A binder for this site faced a problem of mixed chemistry: a few exposed nonpolar side chains lay among acidic and basic groups, which give up their water at a cost. The site ran across several helices of a PBS lyase HEAT domain repeat-containing protein from Rubinisphaera.

Target sequence: MDQVQILAEELTSESVTDRRRAARLMASLDEQAAPACVQLLHAVSDADEQVRNWVCECLENLGPPRAEDRATICNLACTGEADTRFLALKVLGRLNEQAKDVASDLVARATDEQEPIVLTQLLKTMSRIAPADDETVNGCLKAHCAHADERVKSAAERLLSSRQ

Starting minibinder, 69 residues: MSYAEEFLSALEEYARENPDEFERLREFKAENPGADPRIKFRFIRENGREFSMGVELDDLLDAYERAKQ

Structure prediction before any mutation:
Amino acid sequence: MDQVQILAEELTSESVTDRRRAARLMASLDEQAAPACVQLLHAVSDADEQVRNWVCECLENLGPPRAEDRATICNLACTGEADTRFLALKVLGRLNEQAKDVASDLVARATDEQEPIVLTQLLKTMSRIAPADDETVNGCLKAHCAHADERVKSAAERLLSSRQ
Amino acid sequence: MSYAEEFLSALEEYARENPDEFERLREFKAENPGADPRIKFRFIRENGREFSMGVELDDLLDAYERAKQ
């Protein structure tokens, strides 16, 4: 079992000391921690603040996740807690067009997303993974140009413009 | 404050404090319109811990525009 897999298993340990160590060591792997993306996303909601801090740092610095994990990451982006949704969207976007087949799920999620910061990231990620001629994504971006939240509206306008 | 809120707040504040750096990033983007590299930053969270993150150039420039408001 390789180092990343061992550390990923330790993220679920009942011992907070073990989880803290695993998260810290995982963060030191930078881009190489990407195979543990799903396990890291589950740990965003860890009860321990130190674990959460290391896990968030690790997720910000990952390389692209495994393409085979995109459906699971997309599910976390739609059903997790707010910070999990935010980080899942960021890492999903790193797959670029390899994740294009989940773009319709992100469009569907946009109608229910209540956190403006997460909704802004959702629009960014769908725009990044979908082809420029994806009519469903373009329609979603266009609809959000009328959004009441200025951060969401501004992001939708910029993203739609960059695709034309 | 959630992680997402802390992340965006820190990025916008960094942009306000470093306008010359962000103007250079904007100039780089103008010369390389297809480029969207991830650039690493380090900042200190409210709990005193040092934090590093990779941010795509387009997200940095979006934060720069918001920081001007």
């Amino acid at each position: 079992m390789d180092q990343v897999q061992i550390l990923a298993e330790e993220l679920t340990s009942e011992s907070v000391t073990d989880r803290r160590r695993a998260a810290r060591l995982m963060a030191s792997l930078d881009e190489q921690a990407a195979p543990a993306c799903v396990q890291l996303l589950h740990a965003v909601s860890d009860a321990d603040e130190q674990v959460r801090n290391w896990v968030c740092e690790c997720l910000e610095n990952l390389g692209p996740p495994r393409a085979e994990d995109r459906a699971t990451i997309c599910n976390l982006a739609c059903t997790g807690e707010a910070d999990t949704r935010f980080l899942a969207l960021k890492v999903l976007g790193r797959l670029n067009e390899q994740a294009k087949d989940v773009a319709s799920d992100l469009v569907a999620r946009a109608t229910d997303e209540q956190e403006p910061i997460v909704l802004t990231q959702l629009l960014k990620t769908m725009s990044r993974i979908a082809p420029a001629d994806d009519e469903t994504v373009n329609g979603c971006l266009k609809a959000h140009c009328a959004h009441a939240d200025e951060r969401v509206k501004s992001a939708a306008e910029r993203l739609l413009s960059s695709r034309q | 404050m959630s992680y997402a809120e802390e992340f965006l707040s820190a990025l916008e504040e960094y942009a306000r404090e470093n306008p010359d750096e962000f103007e250079r990033l904007r100039e780089f983007k103008a010369e390389n319109p297809g480029a969207d590299p991830r650039i690493k930053f380090r900042f200190i969270r409210e709990n005193g811990r040092e934090f590093s993150m990779g941010v795509e150039l387009d997200d940095l420039l979006d934060a720069y525009e918001r920081a001007k408001q």

All structures and binding effects described here came from computation, not measurement. The binder met the target through its first and third helices and two strands. Each variant was made from the best design so far, called the working design, and compared with it.

The predicted affinity conferred by p.Leu8Val exceeded that of the starting design. In the binder's first helix, Leu8 had rested against target Ile117 and Arg151, whereas valine touched only Ile117. The shorter side chain may have fitted more comfortably, although the contacts alone did not explain the gain. This variant became the working design.

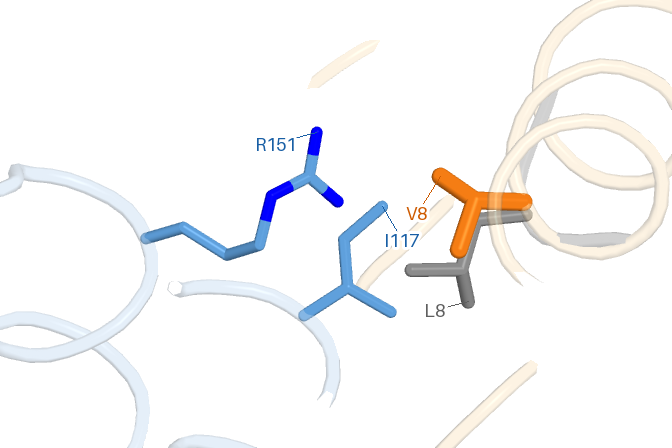
The p.Leu8Val mutation, with the old side chain in gray, the new one in orange, and target Ile117 and Arg151 in blue. The close-ups each come from a single predicted structure, whose polar contacts are dashed; the text counts only contacts that most of the models share.

The computed effect of p.Glu12Pro on binding was detrimental. Binder Glu12 had formed a salt bridge with target Arg151, and proline made no lasting contact. Lacking an amide hydrogen, proline may also have disturbed the first helix. Glutamate was retained.

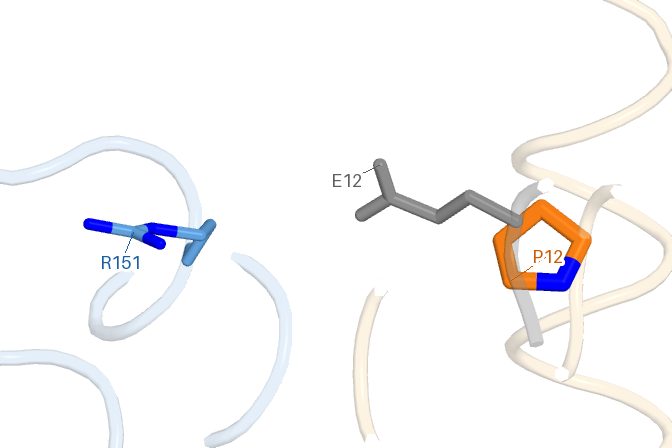
The p.Glu12Pro mutation beside target Arg151.

The p.Phe51Leu/p.Met53Leu variant was expected to bind more tightly than the working design. On the binder's second strand, Leu51 preserved the contact with target Glu57, while Leu53 lay against both Glu57 and Glu60, where methionine had reached only Glu60. Binder Asn47 also gained a hydrogen bond to target Glu49. Either leucine could have been responsible, and both were carried forward.

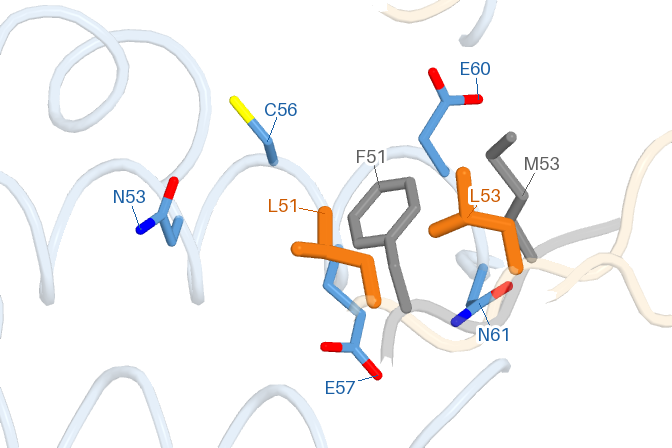
The p.Phe51Leu/p.Met53Leu mutations with target Asn53, Cys56, Glu57, Glu60 and Asn61.

For p.Ala4Trp/p.Gln69Gly, the model indicated severely impaired binding. Ala4, in the binder's first helix, had touched target Phe86 and made a backbone hydrogen bond to Asp83. Tryptophan lost that bond and reached target Ile117, which binder Glu5 no longer touched. Glycine at the binder's terminus removed only glancing contacts. Crowding by the indole was a plausible but unisolated cause, and neither mutation was kept.

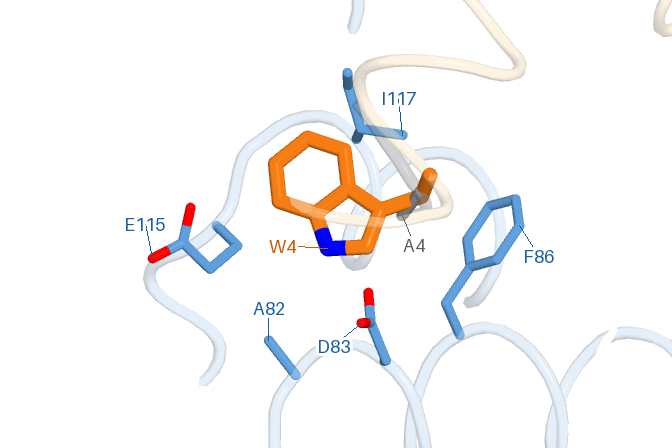
The p.Ala4Trp mutation among target Asp83, Phe86 and Ile117.

With p.Ala4Glu/p.Arg38Lys, the modelled affinity fell sharply. Binder Glu4 brought a negative charge near target Asp83 and Glu115. On the binder's first strand, Arg38 had hydrogen-bonded to the backbone of target Leu62, whereas lysine bonded to that of Glu60. Charge repulsion, loss of the guanidinium group or both could have accounted for the decline. The pair was discarded.

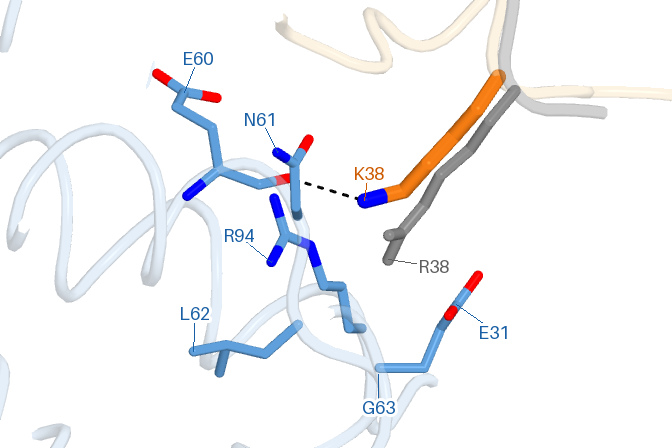
The p.Arg38Lys mutation near target Glu60, Asn61, Leu62 and Arg94.

The affinity predicted for p.Val8Met trailed that of the working design. Methionine touched target Ile117 just as valine had, so the contacts offered no explanation. Since valine had also outperformed leucine, a compact side chain appeared to suit this position, and it stayed.

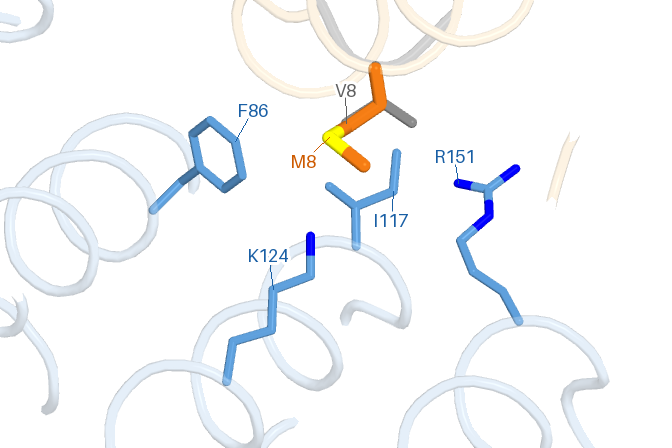
The p.Val8Met mutation with target Phe86, Ile117, Lys124 and Arg151.

The modelled effect of p.Ala4Leu/p.Asn47Ser on binding was about neutral. Binder Leu4 kept the backbone bond to target Asp83 and added contacts with Ala82 and Ile117, although binder Glu5 lost its own contact with Ile117. In a binder loop, Ser47 preserved the hydrogen bond to target Glu49. The working design was left unchanged.

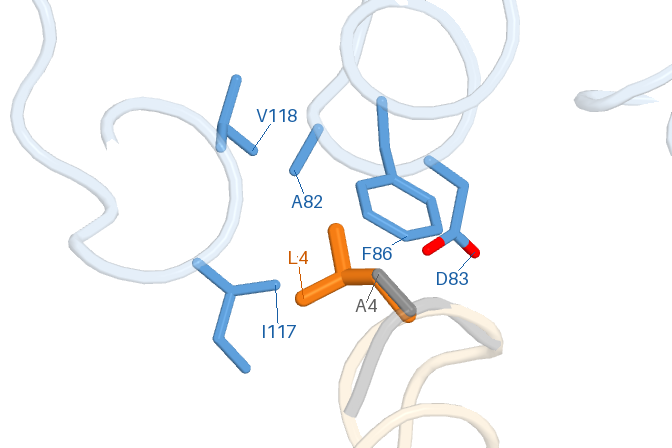
The p.Ala4Leu mutation beside target Ala82, Asp83, Phe86 and Ile117.

The p.Tyr3Pro/p.Glu12Arg variant was predicted to bind far less tightly than the working design. Tyr3, in the binder's first helix, had nestled against target Cys56, Phe86 and Leu87 and hydrogen-bonded to Glu60, while binder Glu12 had paired with target Arg151. The variant could not be placed reliably on the target, so its contacts were unknown. Removing the ring and reversing the charge might each have hurt, and both mutations were dropped.

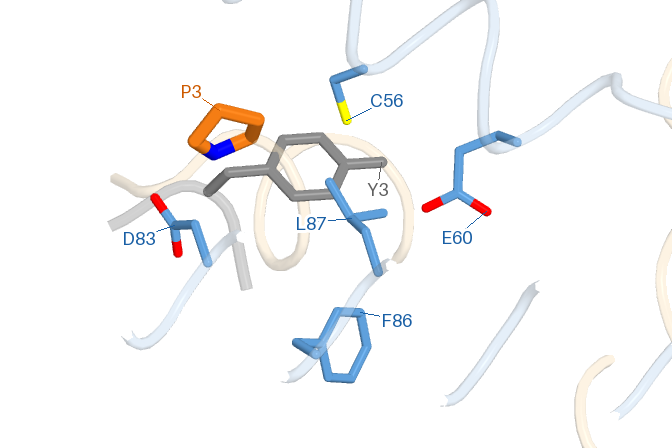
The p.Tyr3Pro mutation with target Cys56, Glu60, Asp83, Phe86 and Leu87.

Model output for p.Glu12Trp/p.Arg38Val showed greatly impaired binding. Binder Trp12 lay against target Arg151 but could not replace the salt bridge, and binder Val38 had neither the reach nor the polar group to bond to the target backbone. Because two polar interactions vanished together, their shares of the loss were unclear. The variant was set aside.

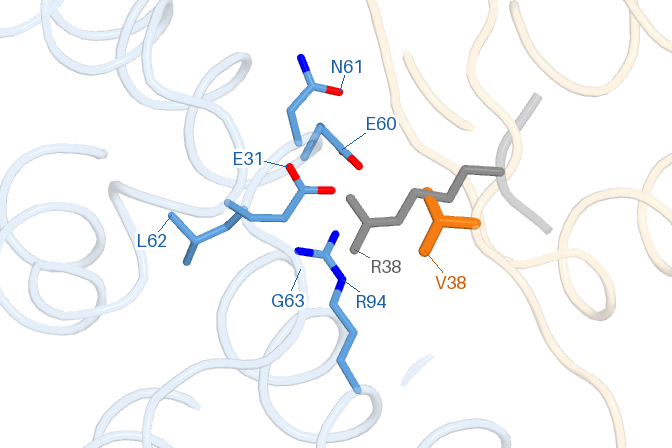
The p.Arg38Val mutation near target Glu60, Asn61, Leu62 and Arg94.

With p.Leu53Phe/p.Glu65Asp, the computed affinity fell. Binder Phe53 touched target Glu60 but no longer Glu57, much like the original methionine. In the binder's third helix, Asp65 lost the contact that glutamate had made with target Arg158, presumably because it was one methylene shorter. Neither mutation was adopted.

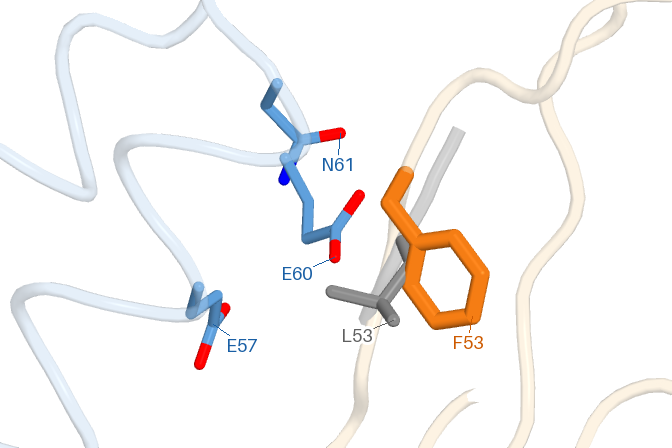
The p.Leu53Phe mutation beside target Glu57, Glu60 and Asn61.

The predicted affinity conferred by p.Arg49Gly/p.Gly54Leu far exceeded that of the working design. On the binder's second strand, Leu54 kept the backbone hydrogen bond to target Asn61 and added packing against Asp30 and Asn61. Binder Gly49 gave up most of arginine's contact with target Asn53, which gained a hydrogen bond from binder Asn47. Leucine probably covered surface that glycine had left open, but removing the arginine may also have helped. Both mutations entered the working design.

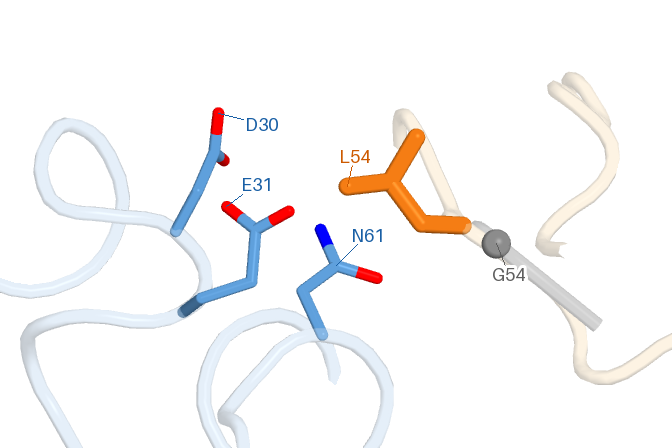
The p.Gly54Leu mutation with target Asp30, Glu31 and Asn61.

The computed effect of p.Asn47Leu/p.Glu56Tyr was strongly detrimental. Binder Leu47 could not reproduce asparagine's hydrogen bonds to target Glu49 and Asn53. On the binder's second strand, Glu56 had formed salt bridges with target Arg94 and Arg128, against which tyrosine merely rested. Packing seemed a poor substitute for polar pairing at one or both positions, and the variant was rejected.

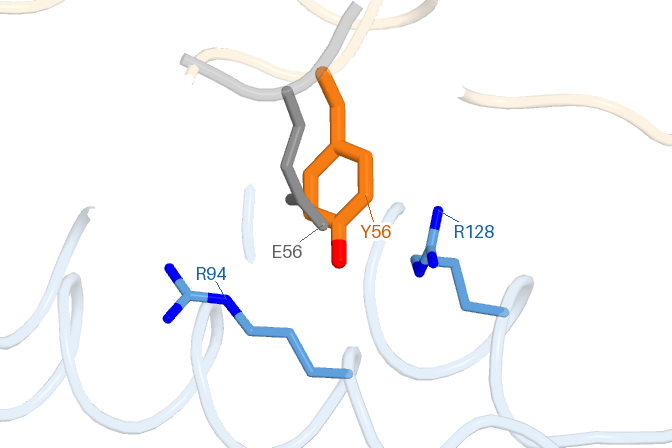
The p.Glu56Tyr mutation beside target Arg94 and Arg128.

The p.Tyr3Lys/p.Arg38Thr variant was expected to bind much more weakly than the working design. Binder Lys3 hydrogen-bonded to target Asn53 but abandoned Glu60, Phe86 and Leu87. Binder Thr38 bonded to target Arg128 in place of the backbone from Glu60 to Leu62. The binder shifted on the target, suggesting that one or both original residues had anchored it, and both were retained.

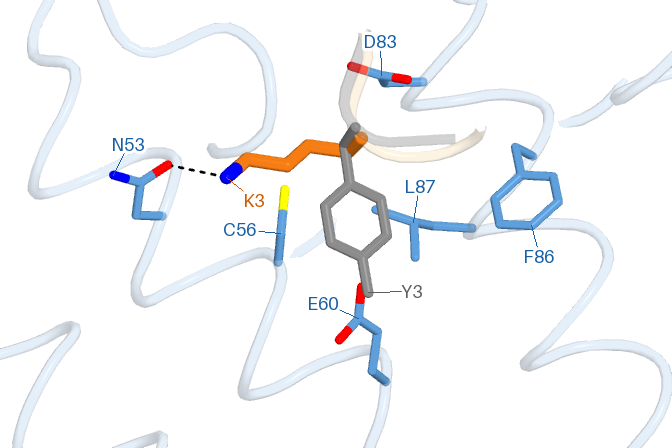
The p.Tyr3Lys mutation among target Asn53, Cys56, Glu60, Phe86 and Leu87.

For p.Ala4Gly/p.Asn47Ser, the model indicated essentially unaltered binding. Binder Gly4 only grazed target Asp83, Phe86 and Ile117, and binder Ser47 bonded to target Glu49 but not Asn53. New salt bridges, from binder Arg38 to target Glu31 and from binder Asp62 to target Arg158, may have offset these losses. The mutations were not carried forward.

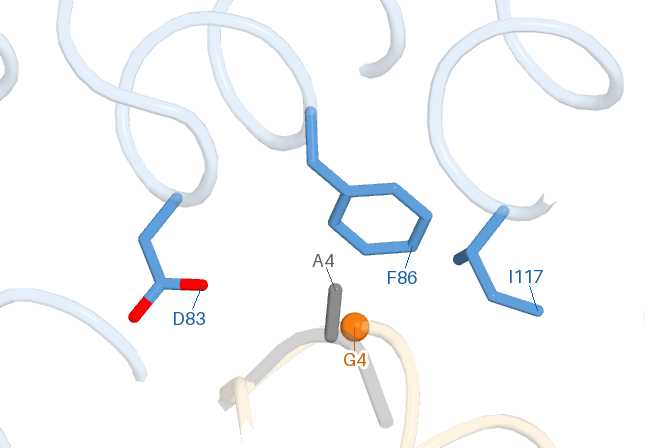
The p.Ala4Gly mutation near target Asp83, Phe86 and Ile117.

With p.Leu53Pro/p.Glu65Arg, the predicted affinity dropped steeply. Binder Pro53 lost the contact with target Glu57 and may have distorted the second strand, while binder Arg65 placed a positive charge beside target Arg158. Either could have been costly, and neither was kept.

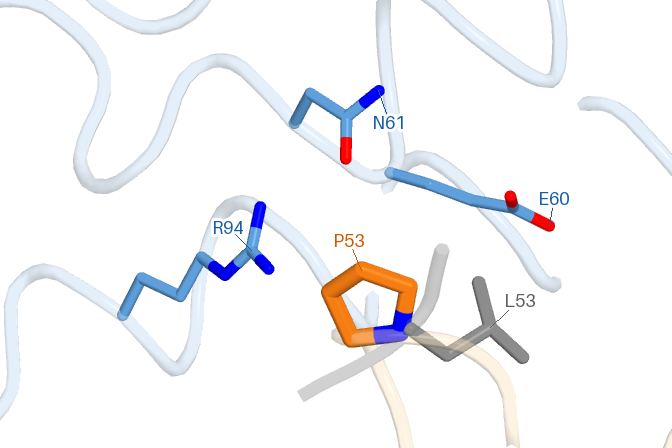
The p.Leu53Pro mutation near target Glu60, Asn61 and Arg94, with the old binder laid onto the new pose.

The modelled affinity conferred by p.Asp36Asn/p.Arg66Glu exceeded that of the working design. In the binder's third helix, Arg66 had sat near the like charge of target Arg151, whereas glutamate formed a salt bridge with target Arg158 and a hydrogen bond to Ser154. Asn36, in a binder loop, only brushed target Arg128, where aspartate had made no lasting contact. The charge reversal seemed the likelier cause, although it was not tested alone. Both mutations were kept.

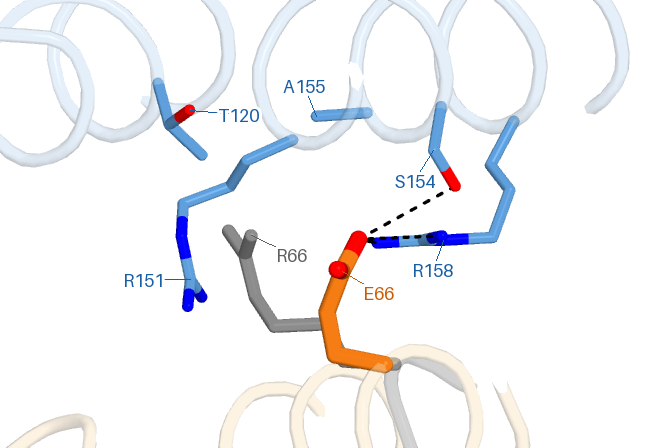
The p.Arg66Glu mutation with target Arg151, Ser154 and Arg158.

The best design overall therefore carried p.Leu8Val/p.Asp36Asn/p.Arg49Gly/p.Phe51Leu/p.Met53Leu/p.Gly54Leu/p.Arg66Glu. It was predicted to bind far better than the starting design, and its interface was modelled with confidence.

Final sequence: MSYAEEFVSALEEYARENPDEFERLREFKAENPGANPRIKFRFIRENGGELSLLVELDDLLDAYEEAKQ

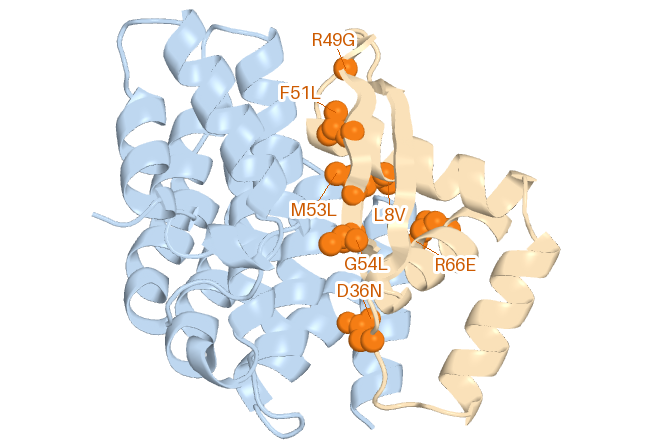
The final complex, with the target in pale blue, the binder in pale orange and the side chains that differ from the start as orange spheres.

Taken together, the predictions favored a binder that answered each part of the site in its own chemistry. On the first helix, this meant tyrosine at position 3 against target Cys56, Phe86 and Leu87, a compact valine at 8 against target Ile117, and glutamate at 12 opposite target Arg151. On the strands, they favored arginine at 38 to reach the target backbone, and leucines at 51, 53 and 54 along target Glu57, Glu60 and Asn61, accompanied by glycine at 49. Binder position 47 accepted asparagine or serine, both small and polar. Acidic residues at binder positions 56, 59, 62 and 66 complemented target Lys124, Arg128 and Arg158, although 59 and 62 were never varied.

The predictions disfavored proline at binder position 12 and longer side chains at 8. Less certainly, because the mutations came in pairs, they disfavored replacing Tyr3, Arg38 or Glu56, placing proline or phenylalanine at 53, and facing the target's basic patch with arginine. Binder position 4 tolerated glycine, alanine or leucine, but the very bulky tryptophan and the acidic glutamate appeared best avoided.